A tryptophan, with its broad, flat indole ring, sits on a strand of the [ribosomal protein bS18]-alanine N-acetyltransferase from Clostridium. This enzyme is our target, and the surrounding site mixes hydrophobic side chains with charged and polar ones. The binder is a nanobody (VHH), whose three variable loops are called CDR1, CDR2 and CDR3. All structures and binding outcomes here are computed predictions, and none comes from an assay.

The target sequence: MEKVTLKLMDNMDVEGVHNVSKLSLKEGWSLTEISKELSNEFANYIVLKSSSDEVIGFAGAWIIASEGQITNVAIHPSYRGKGFGFKIMEALIKHLNSKDCYDITLEVRESNIIAQNLYKSLGFKSEGIRKNFYEDNKESAVIMWLHK

The starting nanobody: EVQLVESGGGLVQPGGSLTLSCAASGFTSLGGISAWYRQAPGKKRELVAGIFYENRAGYMDSVKGRFTISRDNAKNSVYLQMNSLRAEDTAVYYCATPRAPPGGRDGVPVTRPLWGQGTLVTVSS

Co-folded model of the target and the binder:
Amino acid sequence: MEKVTLKLMDNMDVEGVHNVSKLSLKEGWSLTEISKELSNEFANYIVLKSSSDEVIGFAGAWIIASEGQITNVAIHPSYRGKGFGFKIMEALIKHLNSKDCYDITLEVRESNIIAQNLYKSLGFKSEGIRKNFYEDNKESAVIMWLHK
Amino acid sequence: EVQLVESGGGLVQPGGSLTLSCAASGFTSLGGISAWYRQAPGKKRELVAGIFYENRAGYMDSVKGRFTISRDNAKNSVYLQMNSLRAEDTAVYYCATPRAPPGGRDGVPVTRPLWGQGTLVTVSS
């Protein structure tokens, strides 16, 4: 089923986002952290919902002085490989652009070629390396920017 | 274990200056976007200034021209130089920085804000 809804995250989505976070990340956000992030006026989060109103993905960014830092992108494991990562990122970028935010950055593991290629397809370019960024294995981050 | 420690707050007269410091400990590297926020009594926390890669900086309108954010990556530190201080700048100031949690290889990087405990700035006669 490919009918999905993209919307701004609200309080009703917190539990669903928590579930996706737990399933997608080794060290996901707690319910308290998600609730606090939702009330952070600089945070901008979009949820992807299935036809049964289940949260199946989320993506977000901080806007600082008209520039964006992607903080999270996660897709429920059962829904990966279906283009939803591209779809939710496209929606997030459009939302940021509607807030006059055209310079957007993110960090991604150097080894995560799949994610890097997704970001390149959205127009991001590699602009730097941050050594020893990921605490678990001291892996470098590729710093990518979208300049529109 | 992993912490941000703000310092440099205090009592200052209107028109005065302070330099706030934010030192990271327990990190292998401080990077990405770092920001200063403030929270006055009874108000929501608000963004004051942010610093991006290559030392690009952004400021809220009310502090432009008065505040300067800077970074020293060798010391894992971010600074906020505050000049021409006003009574309305009175607040607890917090630094925040993205931090990559330990995590899997799937999907995109996850950055979660790390907050310090804050440093009080009081601007009064």
């Amino acid at each position: 089923m490919e009918k999905v809804t993209l919307k701004l995250m609200d309080n009703m989505d917190v539990e669903g986002v928590h579930n996706v976070s737990k399933l997608s990340l080794k060290e996901g956000w707690s319910l308290t952290e998600i609730s606090k992030e939702l009330s952070n006026e600089f945070a901008n989060y979009i949820v992807l919902k299935s036809s049964s109103d289940e949260v199946i993905g989320f993506a977000g960014a901080w806007i600082i002085a008209s520039e964006g830092q992607i903080t999270n992108v996660a897709i429920h494991p059962s829904y990966r490989g279906k283009g939803f990562g591209f779809k939710i990122m496209e929606a997030l970028i459009k939302h940021l652009n509607s807030k006059d935010c055209y310079d957007i950055t993110l960090e991604v593991r150097e080894s995560n070629i799949i994610a890097q290629n997704l970001y390149k397809s959205l127009g991001f370019k590699s602009e730097g390396i941050r050594k020893n960024f990921y605490e678990d294995n001291k892996e470098s981050a590729v710093i990518m920017w979208l300049h529109k | 274990e992993v912490q941000l420690v703000e310092s440099g707050g205090g009592l200052v007269q209107p028109g005065g200056s302070l330099t706030l410091s934010c030192a990271a400990s327990g990190f292998t590297s401080l990077g990405g976007i770092s920001a200063w926020y403030r929270q006055a009594p009874g108000k929501k926390r608000e963004l004051v200034a942010g610093i991006f890669y290559e030392n690009r900086a952004g400021y809220m309108d009310s502090v432009k021209g008065r505040f300067t954010i800077s970074r020293d990556n060798a010391k894992n530190s971010v600074y906020l130089q505050m000049n021409s201080l006003r009574a309305e700048d009175t607040a607890v100031y917090y630094c925040a920085t993205p931090r990559a949690p330990p995590g899997g290889r799937d999907g995109v990087p996850v950055t979660r804000p790390l907050w310090g405990q804050g440093t009080l700035v009081t601007v009064s006669s």

Residues are numbered sequentially along each chain, without an antibody numbering scheme. Every substitution is in the binder.

## Variant 1: two leucines

The T28→L + F52→L substitutions leave predicted affinity about where it was. A small polar residue in CDR1 becomes hydrophobic, and CDR2 trades an aromatic ring for a branched chain. Neither this variant nor the starting design can be placed reliably on the target, so there are no contacts to compare. The start remains the best design so far.

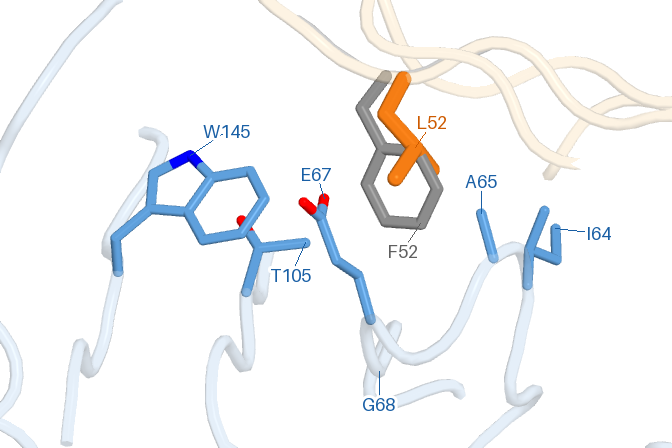
F52→L near target I64, E67 and W145, with the old side chain gray, the new one orange and the target's residues blue. These views use one predicted model apiece and draw its polar contacts as dashes; a bond that most other predictions lack is treated as absent in the text.

## Variant 2: glycines in CDR2 and CDR3

Relative to the best design so far, G58→Y + G104→K makes the modelled interaction weaker. Both loops exchange a flexible glycine for a large side chain, which may restrict the shapes they can adopt, but the pose is too uncertain to tell.

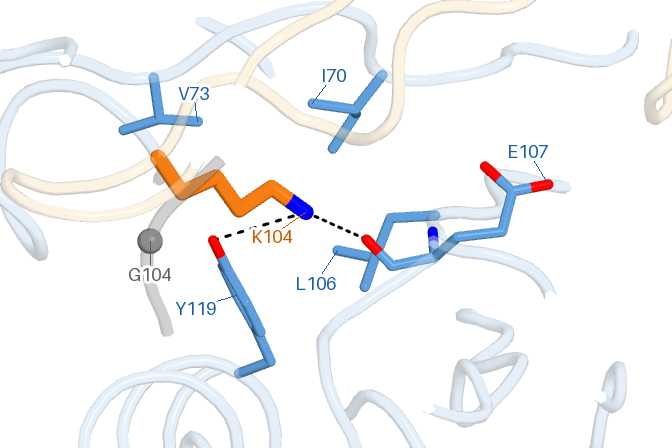
G104→K near target V73, L106 and Y119, with the old binder overlaid on the new pose.

## Variant 3: a tyrosine and a proline

For G31→Y + R56→P, the prediction comes back worse than for the start. CDR1 gains a bulky ring, while CDR2 loses a positive charge and takes on proline's constrained backbone. There are no trustworthy contacts to explain the drop.

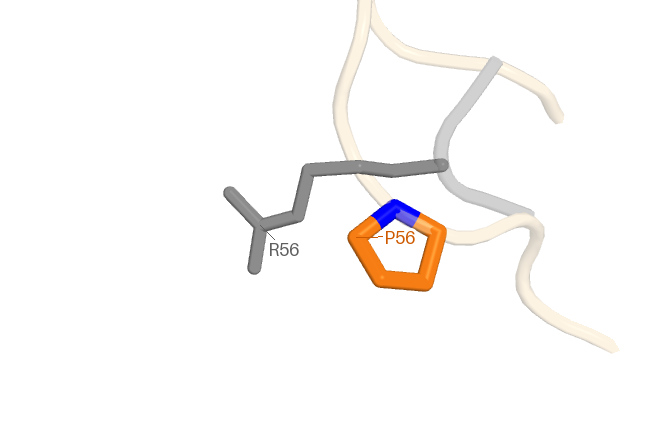
R56→P, with the old binder overlaid on the new pose and no target residue near enough to draw.

## Variant 4: an arginine and a leucine

Here G50→R + V108→L lowers predicted binding. It adds a long, charged side chain to CDR2 and enlarges a hydrophobic one in CDR3. Where either would meet the target is unresolved.

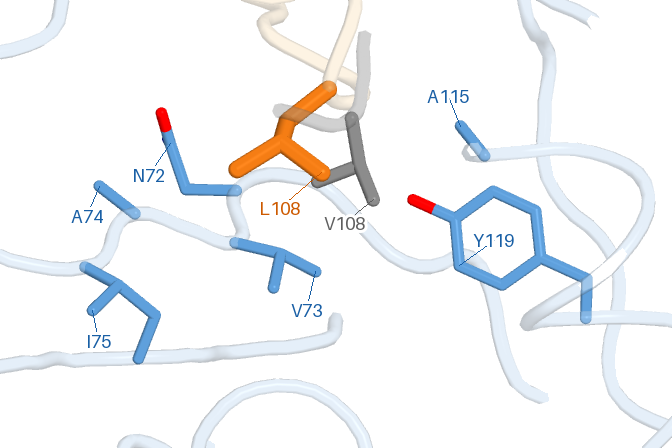
V108→L near target V73, A74 and Y119.

## Variant 5: an arginine and a tryptophan

In silico, F52→R + G103→W should lower affinity for the target. CDR2 swaps a hydrophobic ring for a charge, and CDR3 swaps the smallest residue for the largest. The binder still has no dependable placement, and either change could be responsible.

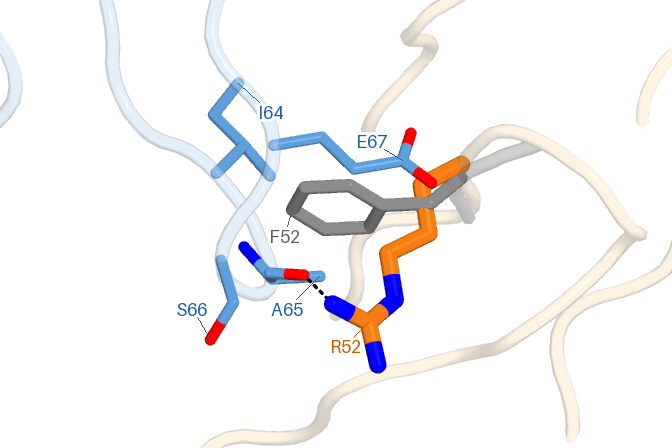
F52→R near target I64, A65 and E67, with the old binder overlaid on the new pose.

## Variant 6: a charge and a hydroxyl

The S29→R + F52→Y pair is predicted to compromise affinity. CDR1 gains a positive charge, and the CDR2 ring gains a hydroxyl at its tip. With the binding geometry unsettled, the cause stays open.

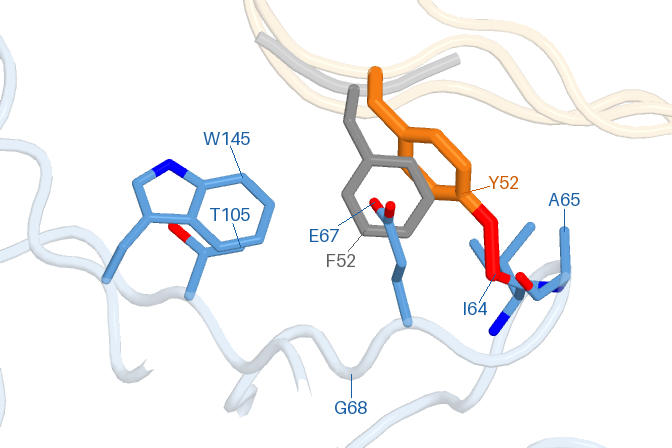
F52→Y near target I64, E67 and W145.

## Variant 7: a tyrosine and a methionine

Compared with the best design so far, T28→Y + P113→M makes the computed interaction neither clearly stronger nor weaker. Adding a ring to CDR1 and replacing a rigid proline late in CDR3 yields no well-defined complex.

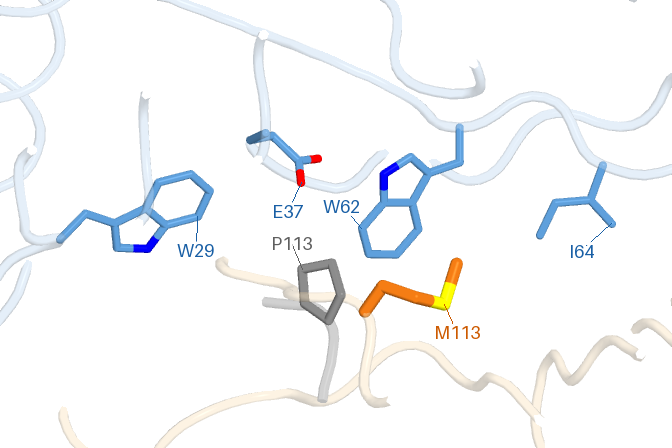
P113→M near target W29, E37 and W62.

## Variant 8: two branched side chains

The prediction for I33→L + V110→Q is roughly equivalent to that for the start. The CDR1 residue changes shape but stays hydrophobic, while the CDR3 residue becomes longer and polar. The pose remains uncertain.

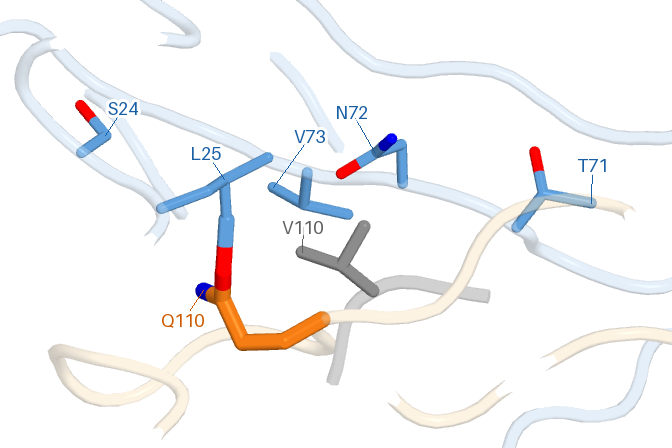
V110→Q near target L25, T71 and N72.

## Variant 9: the middle of CDR3

Here R105→Y + V108→A keeps predicted binding about steady. CDR3 loses a positive charge at one position and some hydrophobic bulk at another, again without settling on the target.

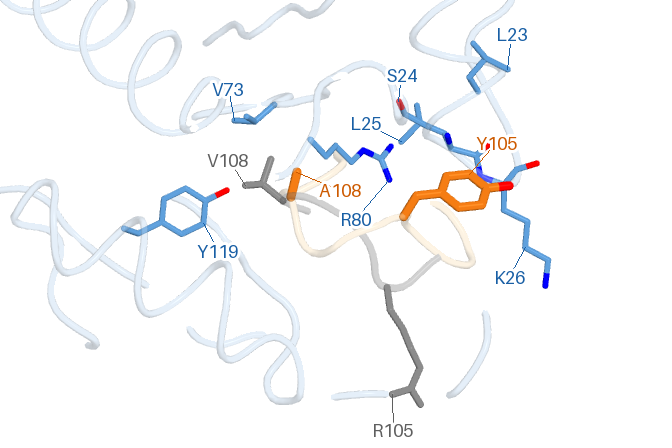
R105→Y + V108→A near target S24, L25, V73 and Y119.

## Variant 10: two changes in CDR2

By computation, F52→Y + R56→N should reduce affinity. Tyrosine at binder position 52 has now appeared in two poorer variants, as has the loss of R56, but neither is tested alone and no reliable contacts explain the result. The starting design is still the best so far.

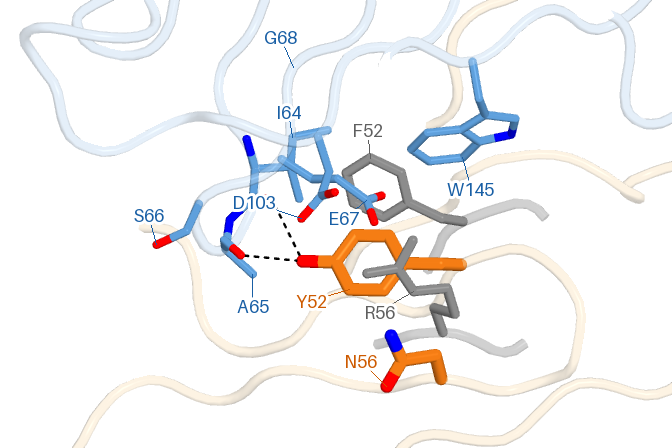
F52→Y + R56→N near target I64, A65, E67 and W145.

## Variant 11: a histidine and a glycine

The P98→H + D106→G substitutions greatly boost predicted affinity. The binder now has a pose clear enough to read. At the base of CDR3, H98 rests against target W62, the tryptophan on the strand. Farther along the loop, G106 only grazes target N112.

Histidine offers a flat ring that suits an indole neighbour. Removing a proline and adding a glycine also loosens the backbone, which may let CDR3 fit the site. The two changes arrive together, so neither can take sole credit. Both are carried forward in the new best design so far.

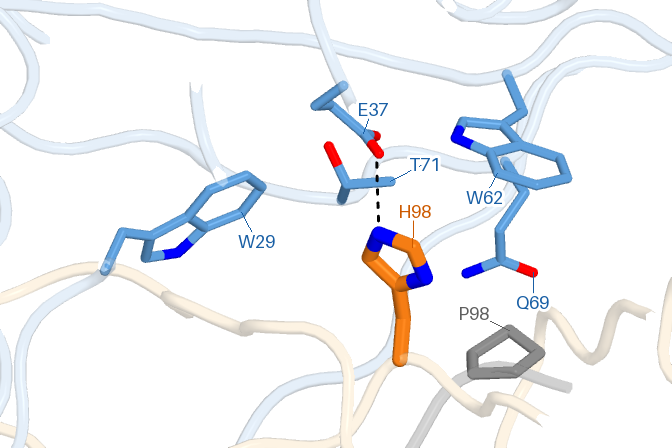
P98→H near target W29, E37, W62 and Q69.

## Variant 12: a histidine and a leucine

Relative to that new design, F52→H + V110→L makes the modelled interaction far weaker. Binder F52 lies against target W62, I64, E67, G68 and Q69. The smaller, more polar histidine no longer reaches W62 or G68.

In CDR3, V110 touches target L25, whereas leucine sits against target T71 and N72. Nearby hydrogen bonds disappear: binder P109 loses its backbone pairing with target V73, and binder T111 loses bonds to target T71 and N72. A poorer fit at 52 and crowding at 110 could both contribute.

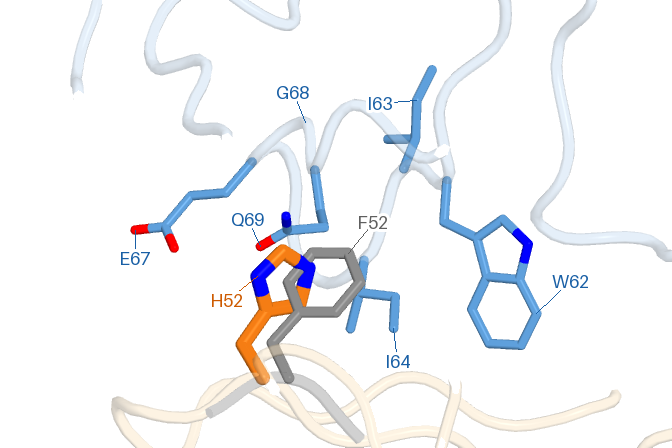
F52→H among target W62, I64, E67, G68 and Q69.

## Variant 13: a histidine and a methionine

For F52→H + V110→M, the prediction is far worse than for the best design so far. H52 again loses target W62 and G68, although it now hydrogen-bonds to the backbone of target E67. M110 leaves target L25 for W29 and N72.

Elsewhere, binder R71 comes close to the like-charged target R130, and binder P113 loses target E33. New contacts from binder Y37 and V108 apparently do not compensate. Histidine is common to this variant and the last, but so is a longer side chain at 110, so their effects cannot be separated.

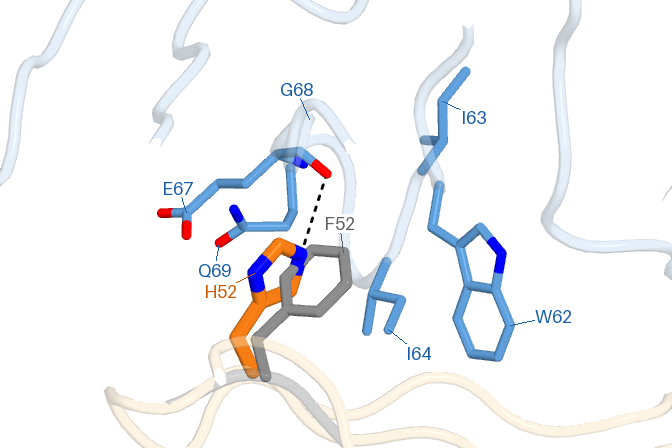
F52→H beside target W62, I63, I64 and E67.

## Variant 14: glycines 31 and 107

Here G31→A + G107→I sharply lowers predicted binding. In CDR1, G31 lightly brushes target E107, R130 and F133, while alanine makes no lasting contact. In CDR3, the backbone of G107 hydrogen-bonds to target N112, and isoleucine gives that up to lean on target V73.

Binder Y37 and Y53 gain contacts as T28 and M60 lose theirs to target N132 and E41, respectively. Such scattered changes suggest that the binder shifts to make room for the added side chains.

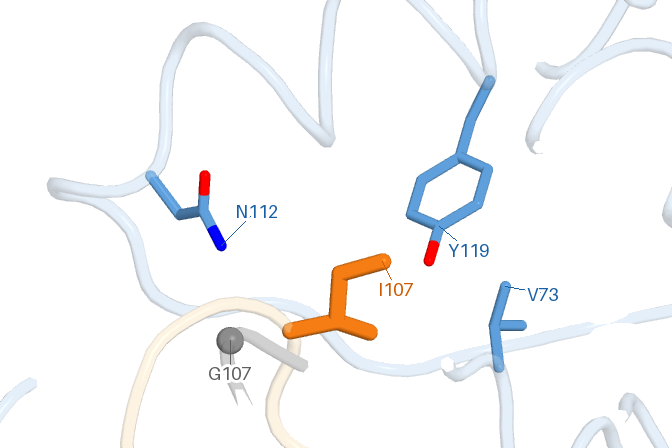
G107→I near target V73, N112 and Y119, with the old binder overlaid on the new pose.

## Variant 15: neighbours in CDR3

In silico, P109→I + V110→G should raise affinity for the target. Binder I109 keeps proline's backbone hydrogen bond with target V73 and its contact with target Y119, and adds packing against target V73 and L106. A branched hydrophobic side chain is a natural match for this nonpolar patch.

Where V110 pressed on target L25, glycine only skims L25, T71 and N72, perhaps easing the loop's approach to the target strand. Binder T28 loses target N132, a loss the design seems to tolerate. The gain belongs to the pair, and both substitutions join H98 and G106 in the best design so far.

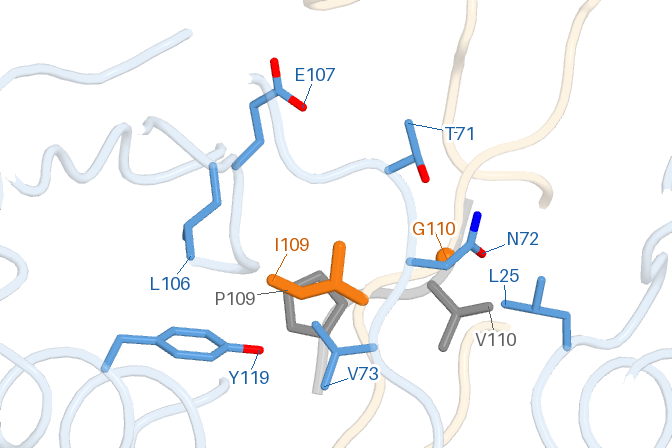
P109→I + V110→G among target L25, N72, V73, L106 and Y119.

## Variant 16: glycines 31 and 104

The G31→A + G104→L pair severely compromises predicted affinity. Alanine again loses the light contact of G31 with target E107 and F133. In CDR3, G104 just reaches target R109, whereas leucine settles against target L25.

Binder R99 gains a salt bridge to target E135, but the backbone of binder G32 loses its hydrogen bond to target E107. In CDR2, F52 and R56 lose target I63 and A65, respectively. Every replacement of G31 has accompanied a poorer prediction, which hints that glycine matters there, though it is never changed alone.

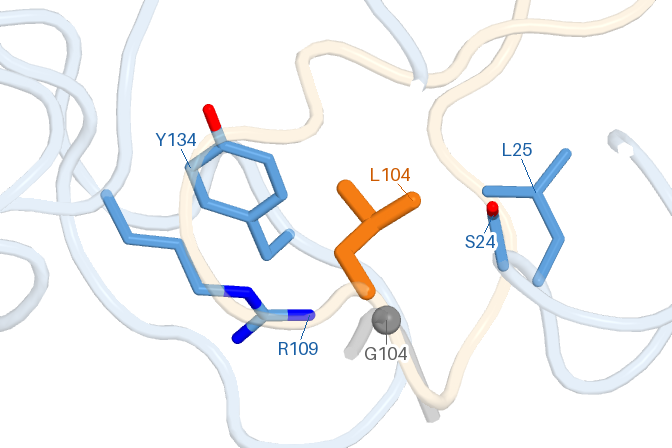
G104→L near target S24, L25, R109 and Y134.

## Variant 17: a glutamate and a serine

Against the best design so far, P102→E + T111→S makes the computed interaction weaker. In CDR3, P102 rests on target D136. Glutamate instead contacts target K26 and hydrogen-bonds to its backbone, while its own backbone bonds to target R109. It also brings a negative charge close to target E27, which may offset those gains.

Later in the loop, S111 keeps threonine's hydrogen bonds except the backbone-to-backbone one with target T71. Binder I33, Y37 and H98 gain contacts, but G32 loses its bond to target E107 and F52 slips off target W62 and I63. Repulsion and looser backbone pairing are both plausible costs.

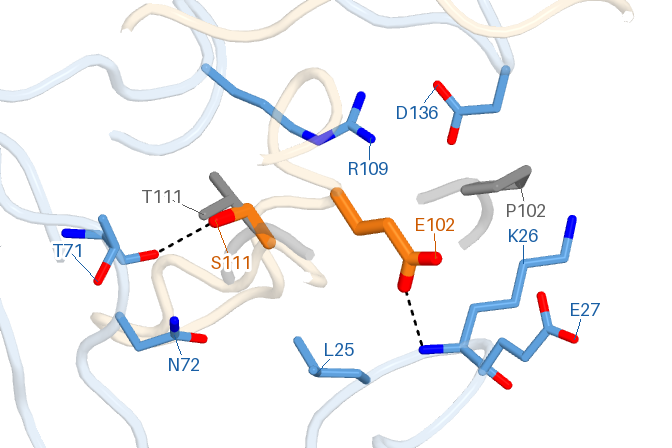
P102→E + T111→S near target K26, E27, T71, N72 and D136.

## Variant 18: a proline and a lysine

The prediction for I33→P + R112→K comes out far worse than for the best design so far. In CDR1, proline keeps isoleucine's contacts with target W62 and Q69 and adds T71. In CDR3, R112 lies against target G28 and W29 and forms a salt bridge with target E33. Lysine retains W29 and that bridge, adding another to target E27 and a hydrogen bond to the backbone of G28. Binder H98 gains contacts too.

These local contacts do not explain the drop. The cost may lie elsewhere: binder G32, next to the new proline, loses its backbone bond to target E107, and binder F52 loses target I63. Extra contacts at a substituted position do not guarantee a better design.

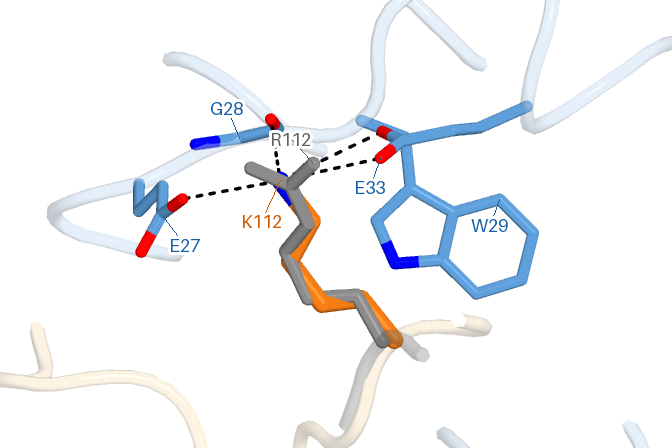
R112→K near target E27, G28, W29 and E33.

## What this target wants

The best design overall is variant 15, which carries P98→H + D106→G + P109→I + V110→G, all in CDR3. It is predicted to bind far better than the start, and its interface is modelled with confidence.

Its sequence: EVQLVESGGGLVQPGGSLTLSCAASGFTSLGGISAWYRQAPGKKRELVAGIFYENRAGYMDSVKGRFTISRDNAKNSVYLQMNSLRAEDTAVYYCATHRAPPGGRGGVIGTRPLWGQGTLVTVSS

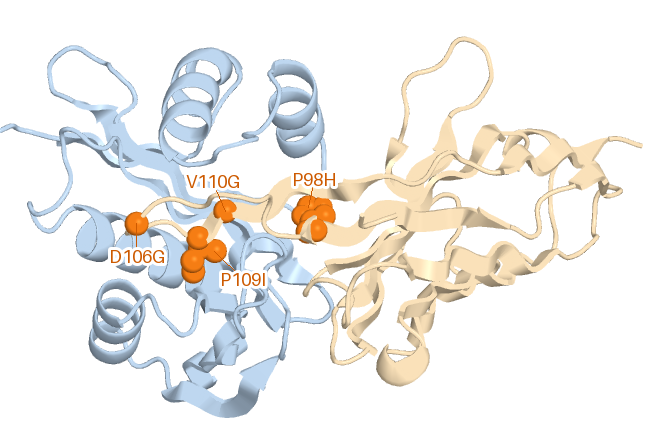
The whole final complex, with the target pale blue, the binder pale orange and the side chains that differ from the start as orange spheres.

The predictions favor a binder that covers target W62 with rings and hydrophobic side chains, here I33, A35, L47, F52 and H98. They also favor a CDR3 that pairs its backbone with a target strand, through binder I109 to target V73 and binder T111 to target T71. A branched hydrophobic residue at 109 fills the patch formed by target V73, L106 and Y119, and the favored loop has glycines at 106 and 110.

Complementary charges complete the modelled interface. Binder E54 pairs with target R130, binder R56 with target E67, and binder R112 with target E33.

Because substitutions come in pairs, the cautions are inferences. The predictions argue against more polar residues at binder position 52, long hydrophobic side chains at 110, an acidic residue at 102 beside target E27, and proline at 33. They also favor keeping the binder's glycines at 31, 104 and 107, and preserving the backbone hydrogen bond from binder G32 to target E107.